Scientist: This site on ArsR, an archaeal DNA-binding transcriptional repressor, poses a mixed chemical problem: hydrophobic side chains lie among charged residues and loop backbone, and a 63-residue minibinder has to accommodate them all.

The target sequence is: MNKISNKKNSKKKVPNNIHSPHKCLEVLGNEVRISIIQLLMKEELTVLEICKKLNKEQSLISHSLKQLRECSFVDYKKQGKQNVYYLKSKIFHDKNKTLIEMFIEHSNKYCKNKK

The starting binder is: SIKMQIKILKKMHAKKFRELARLVKAYMDNGHDPDIFKKAEGVGDQAQYLFRRIMELDDILDQ

Predicted starting complex, target first:
Amino acid sequence: MNKISNKKNSKKKVPNNIHSPHKCLEVLGNEVRISIIQLLMKEELTVLEICKKLNKEQSLISHSLKQLRECSFVDYKKQGKQNVYYLKSKIFHDKNKTLIEMFIEHSNKYCKNKK
Amino acid sequence: SIKMQIKILKKMHAKKFRELARLVKAYMDNGHDPDIFKKAEGVGDQAQYLFRRIMELDDILDQ
Repeated sequence: MNKISNKKNSKKKVPNNIHSPHKCLEVLGNEVRISIIQLLMKEELTVLEICKKLNKEQSLISHSLKQLRECSFVDYKKQGKQNVYYLKSKIFHDKNKTLIEMFIEHSNKYCKNKK
Repeated sequence: SIKMQIKILKKMHAKKFRELARLVKAYMDNGHDPDIFKKAEGVGDQAQYLFRRIMELDDILDQ
């Protein structure tokens, strides 16, 4: 238990997914947030790099990244003083699965109290 | 233009995700009804197609 909890499995599904599954799909129902996903499919980027590529204000991009992160679609890692964002979810990568199959796997992995 | 096509496709794609969200909620609220799941699969396929099309057009612009 503890090892699993403390290392992986607890931590692990730990994600800060505070929304029900359908709410996370609503988060993807936005042009800016989809554009962020498409950029991150190609490379890992900081907030400022995303702002420049989309020609959008930092407040909008930061808010959008927060929404995406709350549903475990993206996360970041520190490189020096900057947070570099990347796709956490595989919902966008597996061409051998339908979108709904990938989303069910995403939800099972990151949504602990789903019904 | 390719840029305009991408803009239109992104709007359509966003609408498909909102429709999919409604179907997933209905599926969960109705005992995982397989008929609702089948509809969700169809909408998901449409969203996936739109996503791939947008990425293809974006790659053309990068050339």

Colleague: Every structure and effect described here comes from a computational prediction, and real binding may differ. At the start, the binder's first helix lies along target Leu25, Leu28, Gly29 and Ile34. Its second helix meets the target loop around Leu99 and reaches Lys42.

Scientist: What do you predict for target engagement if binder Phe17 goes to Trp and Lys25 to Tyr?

Colleague: Probably much weaker engagement. Phe17 sits against target Leu25, Leu28, Ile34 and Leu99; Trp leaves Leu25 and reaches Phe92 and Phe103. Tyr25 keeps the contact with target His22 and adds hydrogen bonds to nearby backbone. However, binder Gln48 loses its hydrogen bond to target Lys97, and binder Asp58 its salt bridge to Lys42. The added bulk may displace the second helix, though neither mutation can be blamed alone.

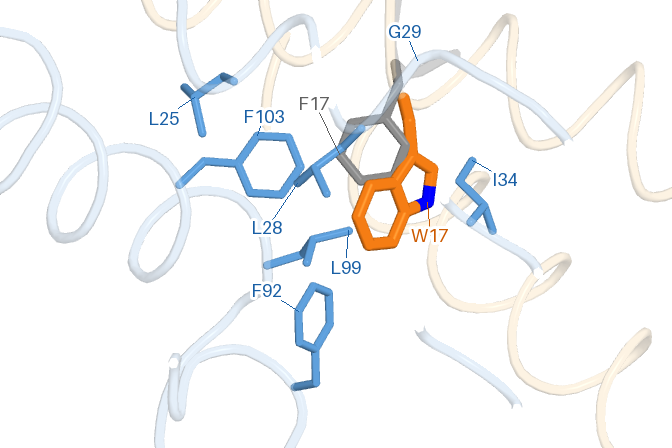
Phe17 to Trp near target Leu25, Leu28, Ile34 and Leu99, with the old side chain in gray, the new in orange and target residues in blue. Dashes in these pictures mark polar contacts in a single prediction; the discussion ignores those that don't recur across predictions.

Scientist: Relative to the parent sequence, our best so far, would Ile54 to Ala with Asp59 to Met be expected to raise or lower binding?

Colleague: Lower it, most likely. Both are on the second helix. Position 54 only grazes target Gln38 either way, while Met59 gives up a salt bridge to target Lys42 and finds no lasting partner. Binder Gln48 also loses its hydrogen bond to target Leu99. Any of these changes could contribute, and the starting sequence stays.

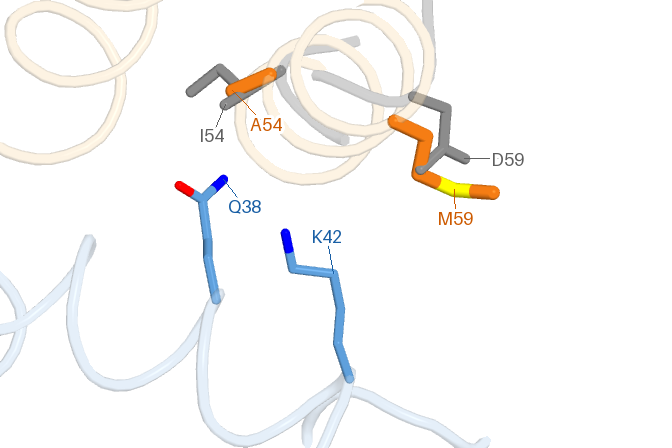
Ile54 to Ala and Asp59 to Met, with target Gln38 and Lys42.

Scientist: Were the binder to carry Ala40 to Ile, how would it fare?

Colleague: Likely better than the parent sequence. Ala40, on the second helix, hardly reaches target Ile100, whereas Ile rests against it. The larger side chain plausibly covers hydrophobic surface that a methyl group leaves exposed. Ile40 is carried forward.

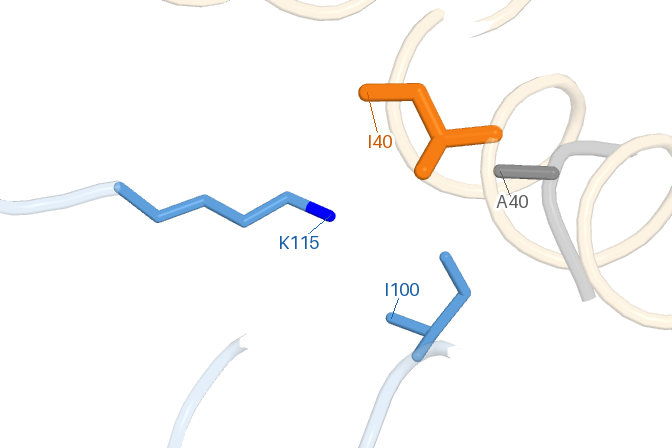
Ala40 to Ile, with target Ile100 and Lys115.

Scientist: Is Tyr27 to Gln an upgrade for predicted binding?

Colleague: No, it is expected to be a sideways move. Neither residue at this first-helix position keeps a contact with the target, which may be why the ring is dispensable. Binder Met55 picks up target Lys42 without evident benefit, and Tyr27 stays.

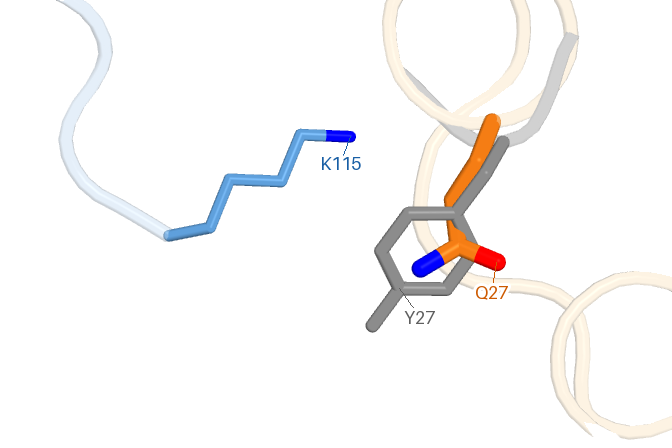
Tyr27 to Gln, with target Lys115.

Scientist: Does Ala47 to Gly cost us anything?

Colleague: Yes, a great deal of predicted binding. Ala47 only brushes target Leu99, and Gly loses even that. Next door, binder Gln48 loses its contacts with target Thr98 and Leu99, including the hydrogen bond to the Leu99 backbone. Glycine favors helices much less than alanine does, so it may loosen the stretch that positions Gln48. We keep Ala47.

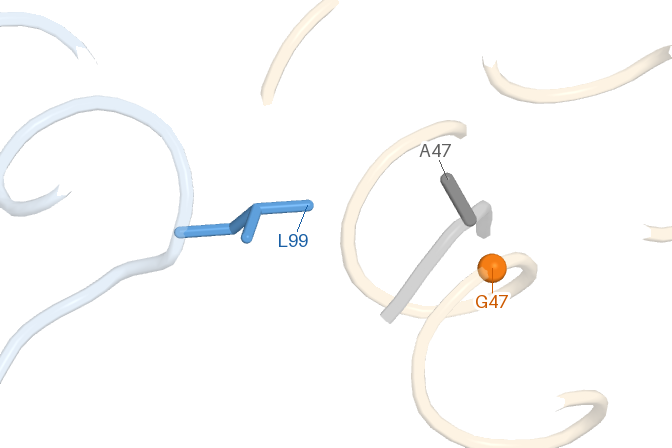
Ala47 to Gly, with target Leu99.

Scientist: What consequence do you predict for Ala21 to Ile?

Colleague: Probably far weaker engagement. Ala21, on the first helix, fits against target Leu25 and Glu26. With Ile, the binder cannot be placed with confidence, so its new contacts are unknown. A reasonable inference is that there is too little room for a bulky, branched side chain. Ala21 remains.

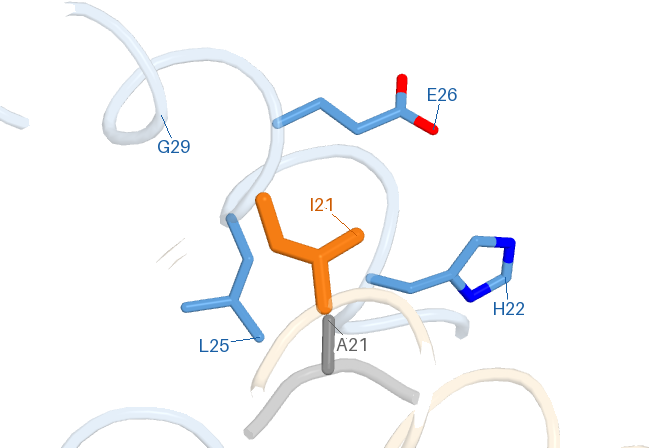
Ala21 to Ile, with target His22, Leu25, Glu26 and Gly29.

Scientist: Would Ile40 to Leu be expected to raise or lower binding?

Colleague: Neither; predicted binding stays about where it is. Leu lies against target Ile100 as Ile does, and binder Ile54 gains contact with target Gln38. Taken with the Ala result, this suggests that hydrophobic reach matters more here than branching. The parent sequence keeps Ile40.

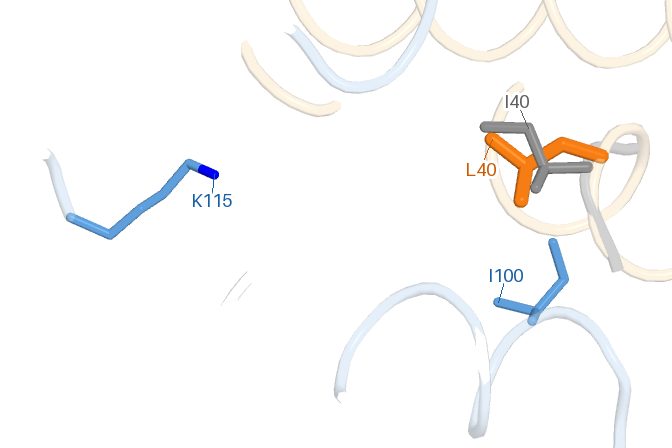
Ile40 to Leu, with target Ile100 and Lys115.

Scientist: How would a design with Lys11 to Tyr fare?

Colleague: Likely on par with the parent sequence. In the parent, this first-helix lysine only skims target Glu31, and Tyr does the same. The opposite charges look like a natural pair, but they seem to contribute little without close contact. Lys11 stays.

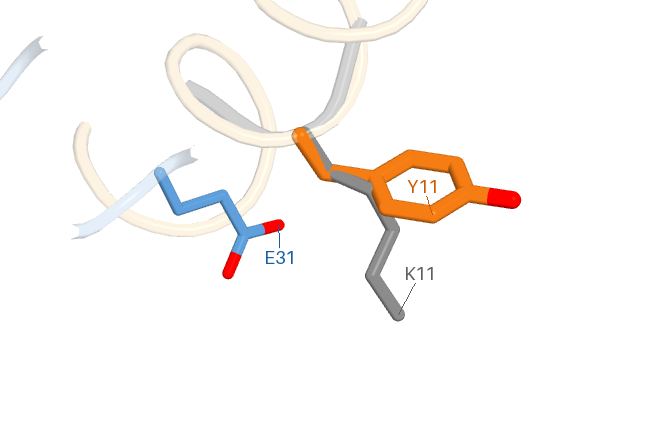
Lys11 to Tyr, with target Glu31.

Scientist: Is Ala14 to Val together with Phe17 to Ala an upgrade?

Colleague: No, it is a predicted downgrade. Val14 keeps the contacts with target Gly29 and Asn30 and adds Glu31. Ala17 holds on to target Leu28 but loses Leu25, Ile34 and Leu99, and the binder shifts on the target. Removing the ring probably leaves a hydrophobic hollow unfilled, although Val14 could also contribute to the shift. Neither mutation is kept.

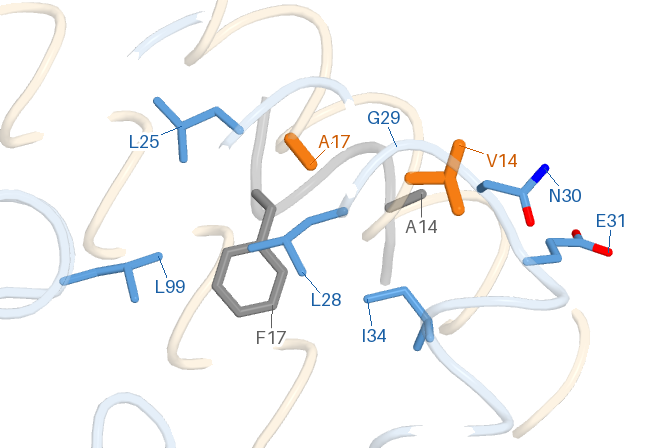
Ala14 to Val and Phe17 to Ala, with target Leu25, Leu28, Gly29, Asn30, Ile34 and Leu99.

Scientist: Is there any cost to Asp45 to Asn?

Colleague: None to speak of; predicted binding holds. Both side chains sit on the second helix at the fringe of target Thr98, so the negative charge appears to do little for the interface. The parent sequence is unchanged.

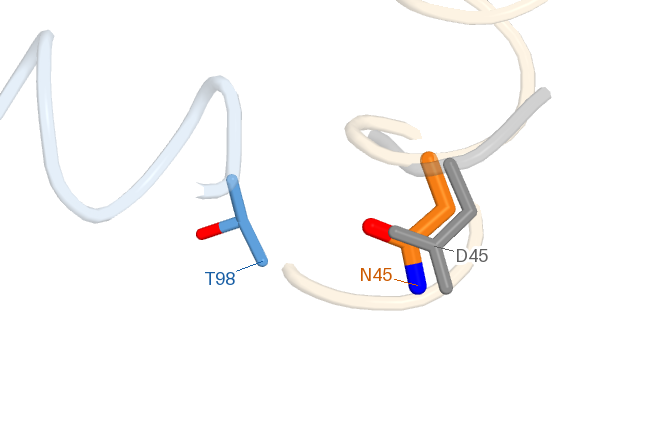
Asp45 to Asn, with target Thr98.

Scientist: What is your prediction for Leu20 to Ile?

Colleague: Probably weaker engagement. Both residues press on target Leu25 from the first helix, so the contacts do not explain the drop. Ile branches closer to the backbone and may fit or support the helix less well. We keep Leu20.

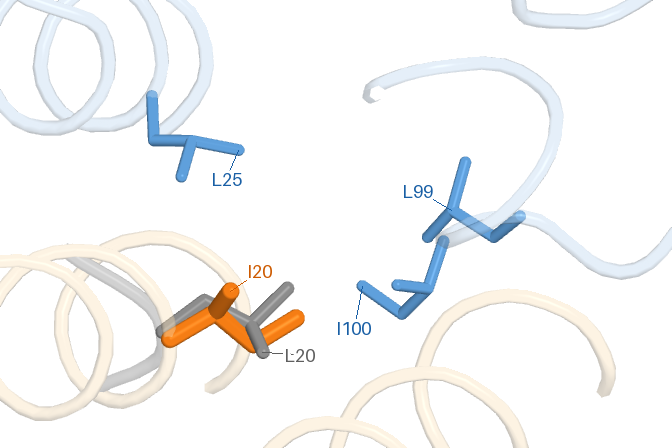
Leu20 to Ile, with target Leu25, Leu99 and Ile100.

Scientist: Compared with the parent sequence, is Gln48 to Ser predicted to raise or lower binding?

Colleague: Lower it sharply, most likely. Gln48 extends from the second helix to hydrogen-bond with the backbone of target Lys97 and Leu99, while lying against Thr98 and Leu99. Ser retains only a glancing contact with Leu99. It is polar too, but apparently too short to reach the loop's backbone groups. Gln48 stays.

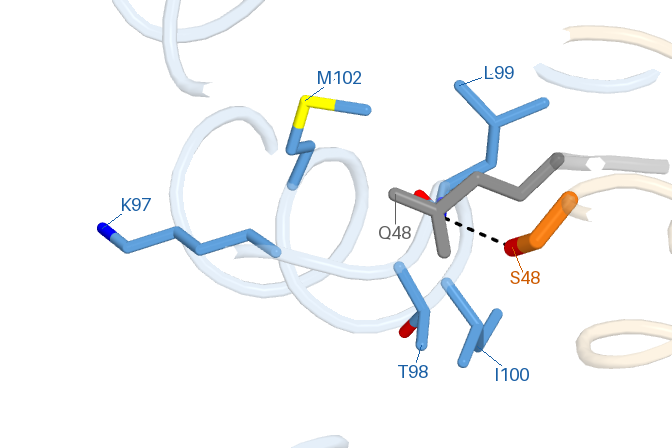
Gln48 to Ser, with target Lys97, Thr98, Leu99 and Ile100.

Scientist: Were the binder to carry Glu41 to Lys, how would it compare?

Colleague: Likely level with the parent sequence. Either side chain on this part of the second helix makes only marginal contact with target Ile100. The charge presumably faces solvent, where reversing it matters little. Glu41 is retained.

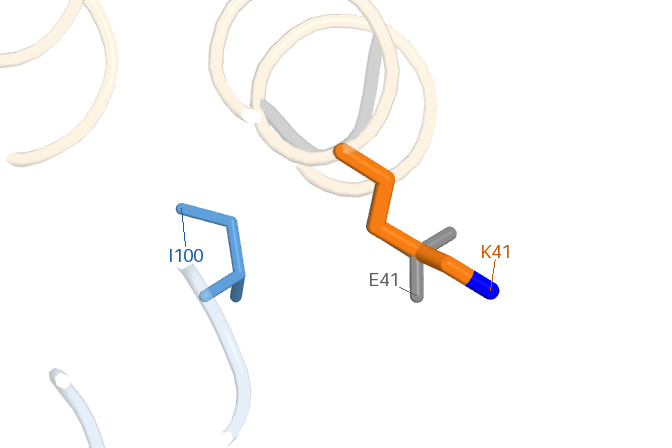
Glu41 to Lys, with target Ile100.

Scientist: Is Lys10 to Ile an upgrade?

Colleague: Yes, it is predicted to be one. Lys10, on the first helix, hydrogen-bonds to target Ser35; Ile trades that for packing against Glu31 and Ile34. Binder Ala14, Ile54 and Met55 also gain contacts, with target Glu31, Gln38 and Lys42 respectively. Covering nonpolar surface seems to be worth more here than a hydrogen bond from a flexible lysine. Ile10 joins Ile40 in the parent sequence.

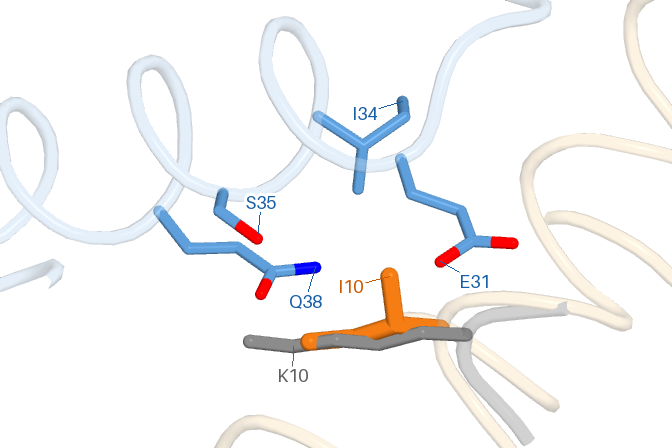
Lys10 to Ile, with target Glu31, Ile34, Ser35 and Gln38.

Scientist: Does Asp58 to Asn with Asp59 to Ala cost us anything?

Colleague: No, binding is expected to hold. Both aspartates give up salt bridges to target Lys42. Asn58 hydrogen-bonds to target Gln38 instead, and Ala59 makes no stable contact. The new bond may compensate, or binder Asp62 may suffice as a partner for Lys42. This also cautions against blaming the earlier Ala54 and Met59 result on the lost salt bridge alone. The aspartates stay.

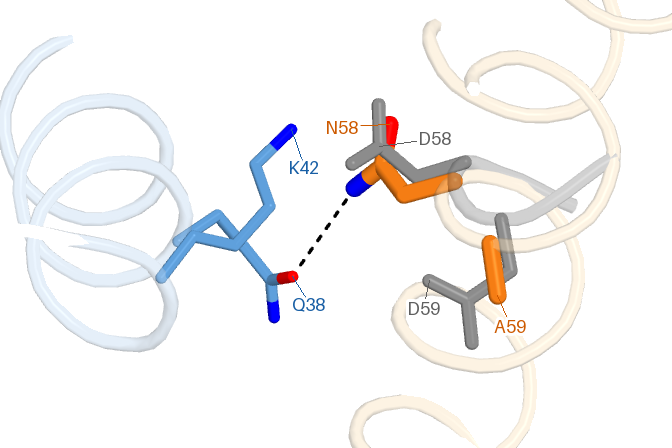
Asp58 to Asn and Asp59 to Ala, with target Gln38 and Lys42.

Scientist: What do you predict for His13 to Leu with Met28 to Glu?

Colleague: Probably stronger engagement. Both are on the first helix. Leu13 rests on target Ile34 just as His does, and position 28 has no persistent target contact before or after. Binder Ala14 and Phe17 even lose contact with target Glu31 and Phe92, so the contacts do not account for the gain. Leu may be a better nonpolar match for Ile34, and Glu may suit a lysine-rich target, but neither can be credited separately. Both are carried forward.

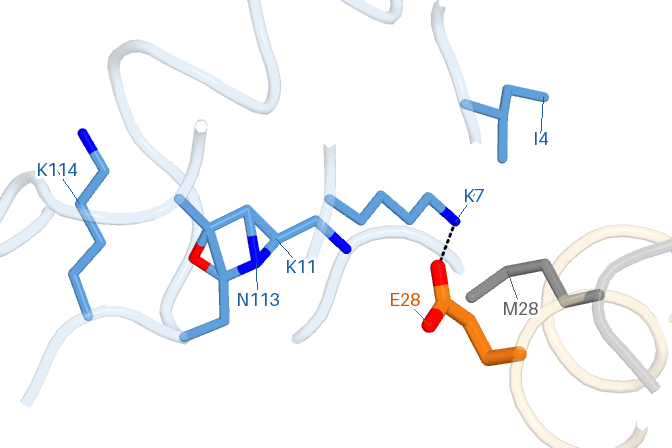
Met28 to Glu, with target Lys7, Lys11, Asn113 and Lys114.

Scientist: Would Val24 to Asn with Ile54 to Leu be expected to raise or lower binding?

Colleague: Lower it, most likely. Asn24, on the first helix, keeps Val's contacts with target His22 and Leu25 and adds a hydrogen bond to the His22 backbone. Leu54 draws back from target Gln38. Binder Ile40 also loses target Ile100, and Met55 loses Gln38 and Lys42. Either a polar amide beside Leu25 or looser second-helix packing could outweigh the new bond. Neither mutation is adopted.

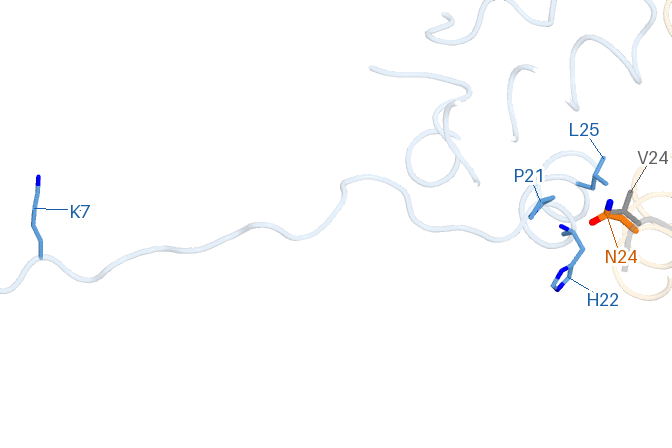
Val24 to Asn, with target Pro21, His22 and Leu25.

Scientist: Which design comes out best overall?

Colleague: The one carrying Lys10 to Ile, His13 to Leu, Met28 to Glu and Ala40 to Ile. It is predicted to bind far better than the starting sequence, and its interface is modelled with confidence.

Its sequence is: SIKMQIKILIKMLAKKFRELARLVKAYEDNGHDPDIFKKIEGVGDQAQYLFRRIMELDDILDQ

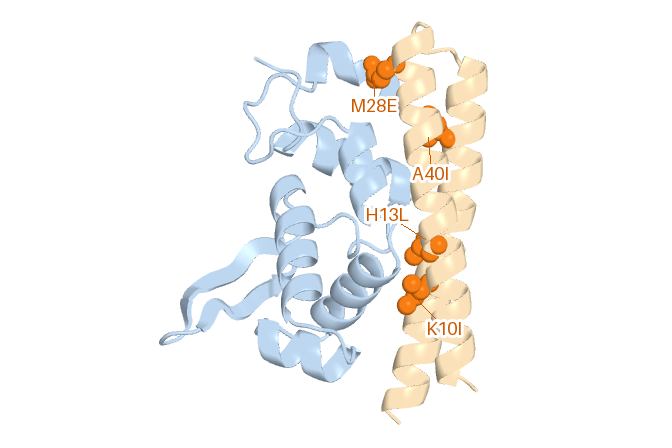
The final complex, with the target in pale blue, the binder in pale orange and the side chains that differ from the start as orange spheres.

Scientist: So what does this target want from a binder?

Colleague: The predictions favor a hydrophobic face with a well-placed polar anchor. On the binder's first helix, that means Ile10 and Leu13 against target Ile34, Phe17 among Leu28, Ile34 and Leu99, and Leu20, Val24 and a small Ala21 along Leu25. The support for Leu13, Phe17 and Val24 comes only from paired mutations, as does that for Glu28.

On the second helix, they favor Ile or Leu at 40 to cover target Ile100, and Gln48, with Ala47 beside it, to reach the backbone of Lys97 and Leu99. Binder Phe51 against target Ile37, Met41 and Phe92, and Arg18 bonded to the Gly29 backbone, belong to the modelled interface but are never varied. Binder positions 11, 27, 41 and 45 tolerate the substitutions tried, as does the pair at 58 and 59.

The predictions argue against bulk at binder position 21, Ile at 20, Gly at 47 and a short side chain at 48. They also give reason for caution about enlarging or removing the ring at 17, and about adding hydrogen bonds at the expense of packing elsewhere.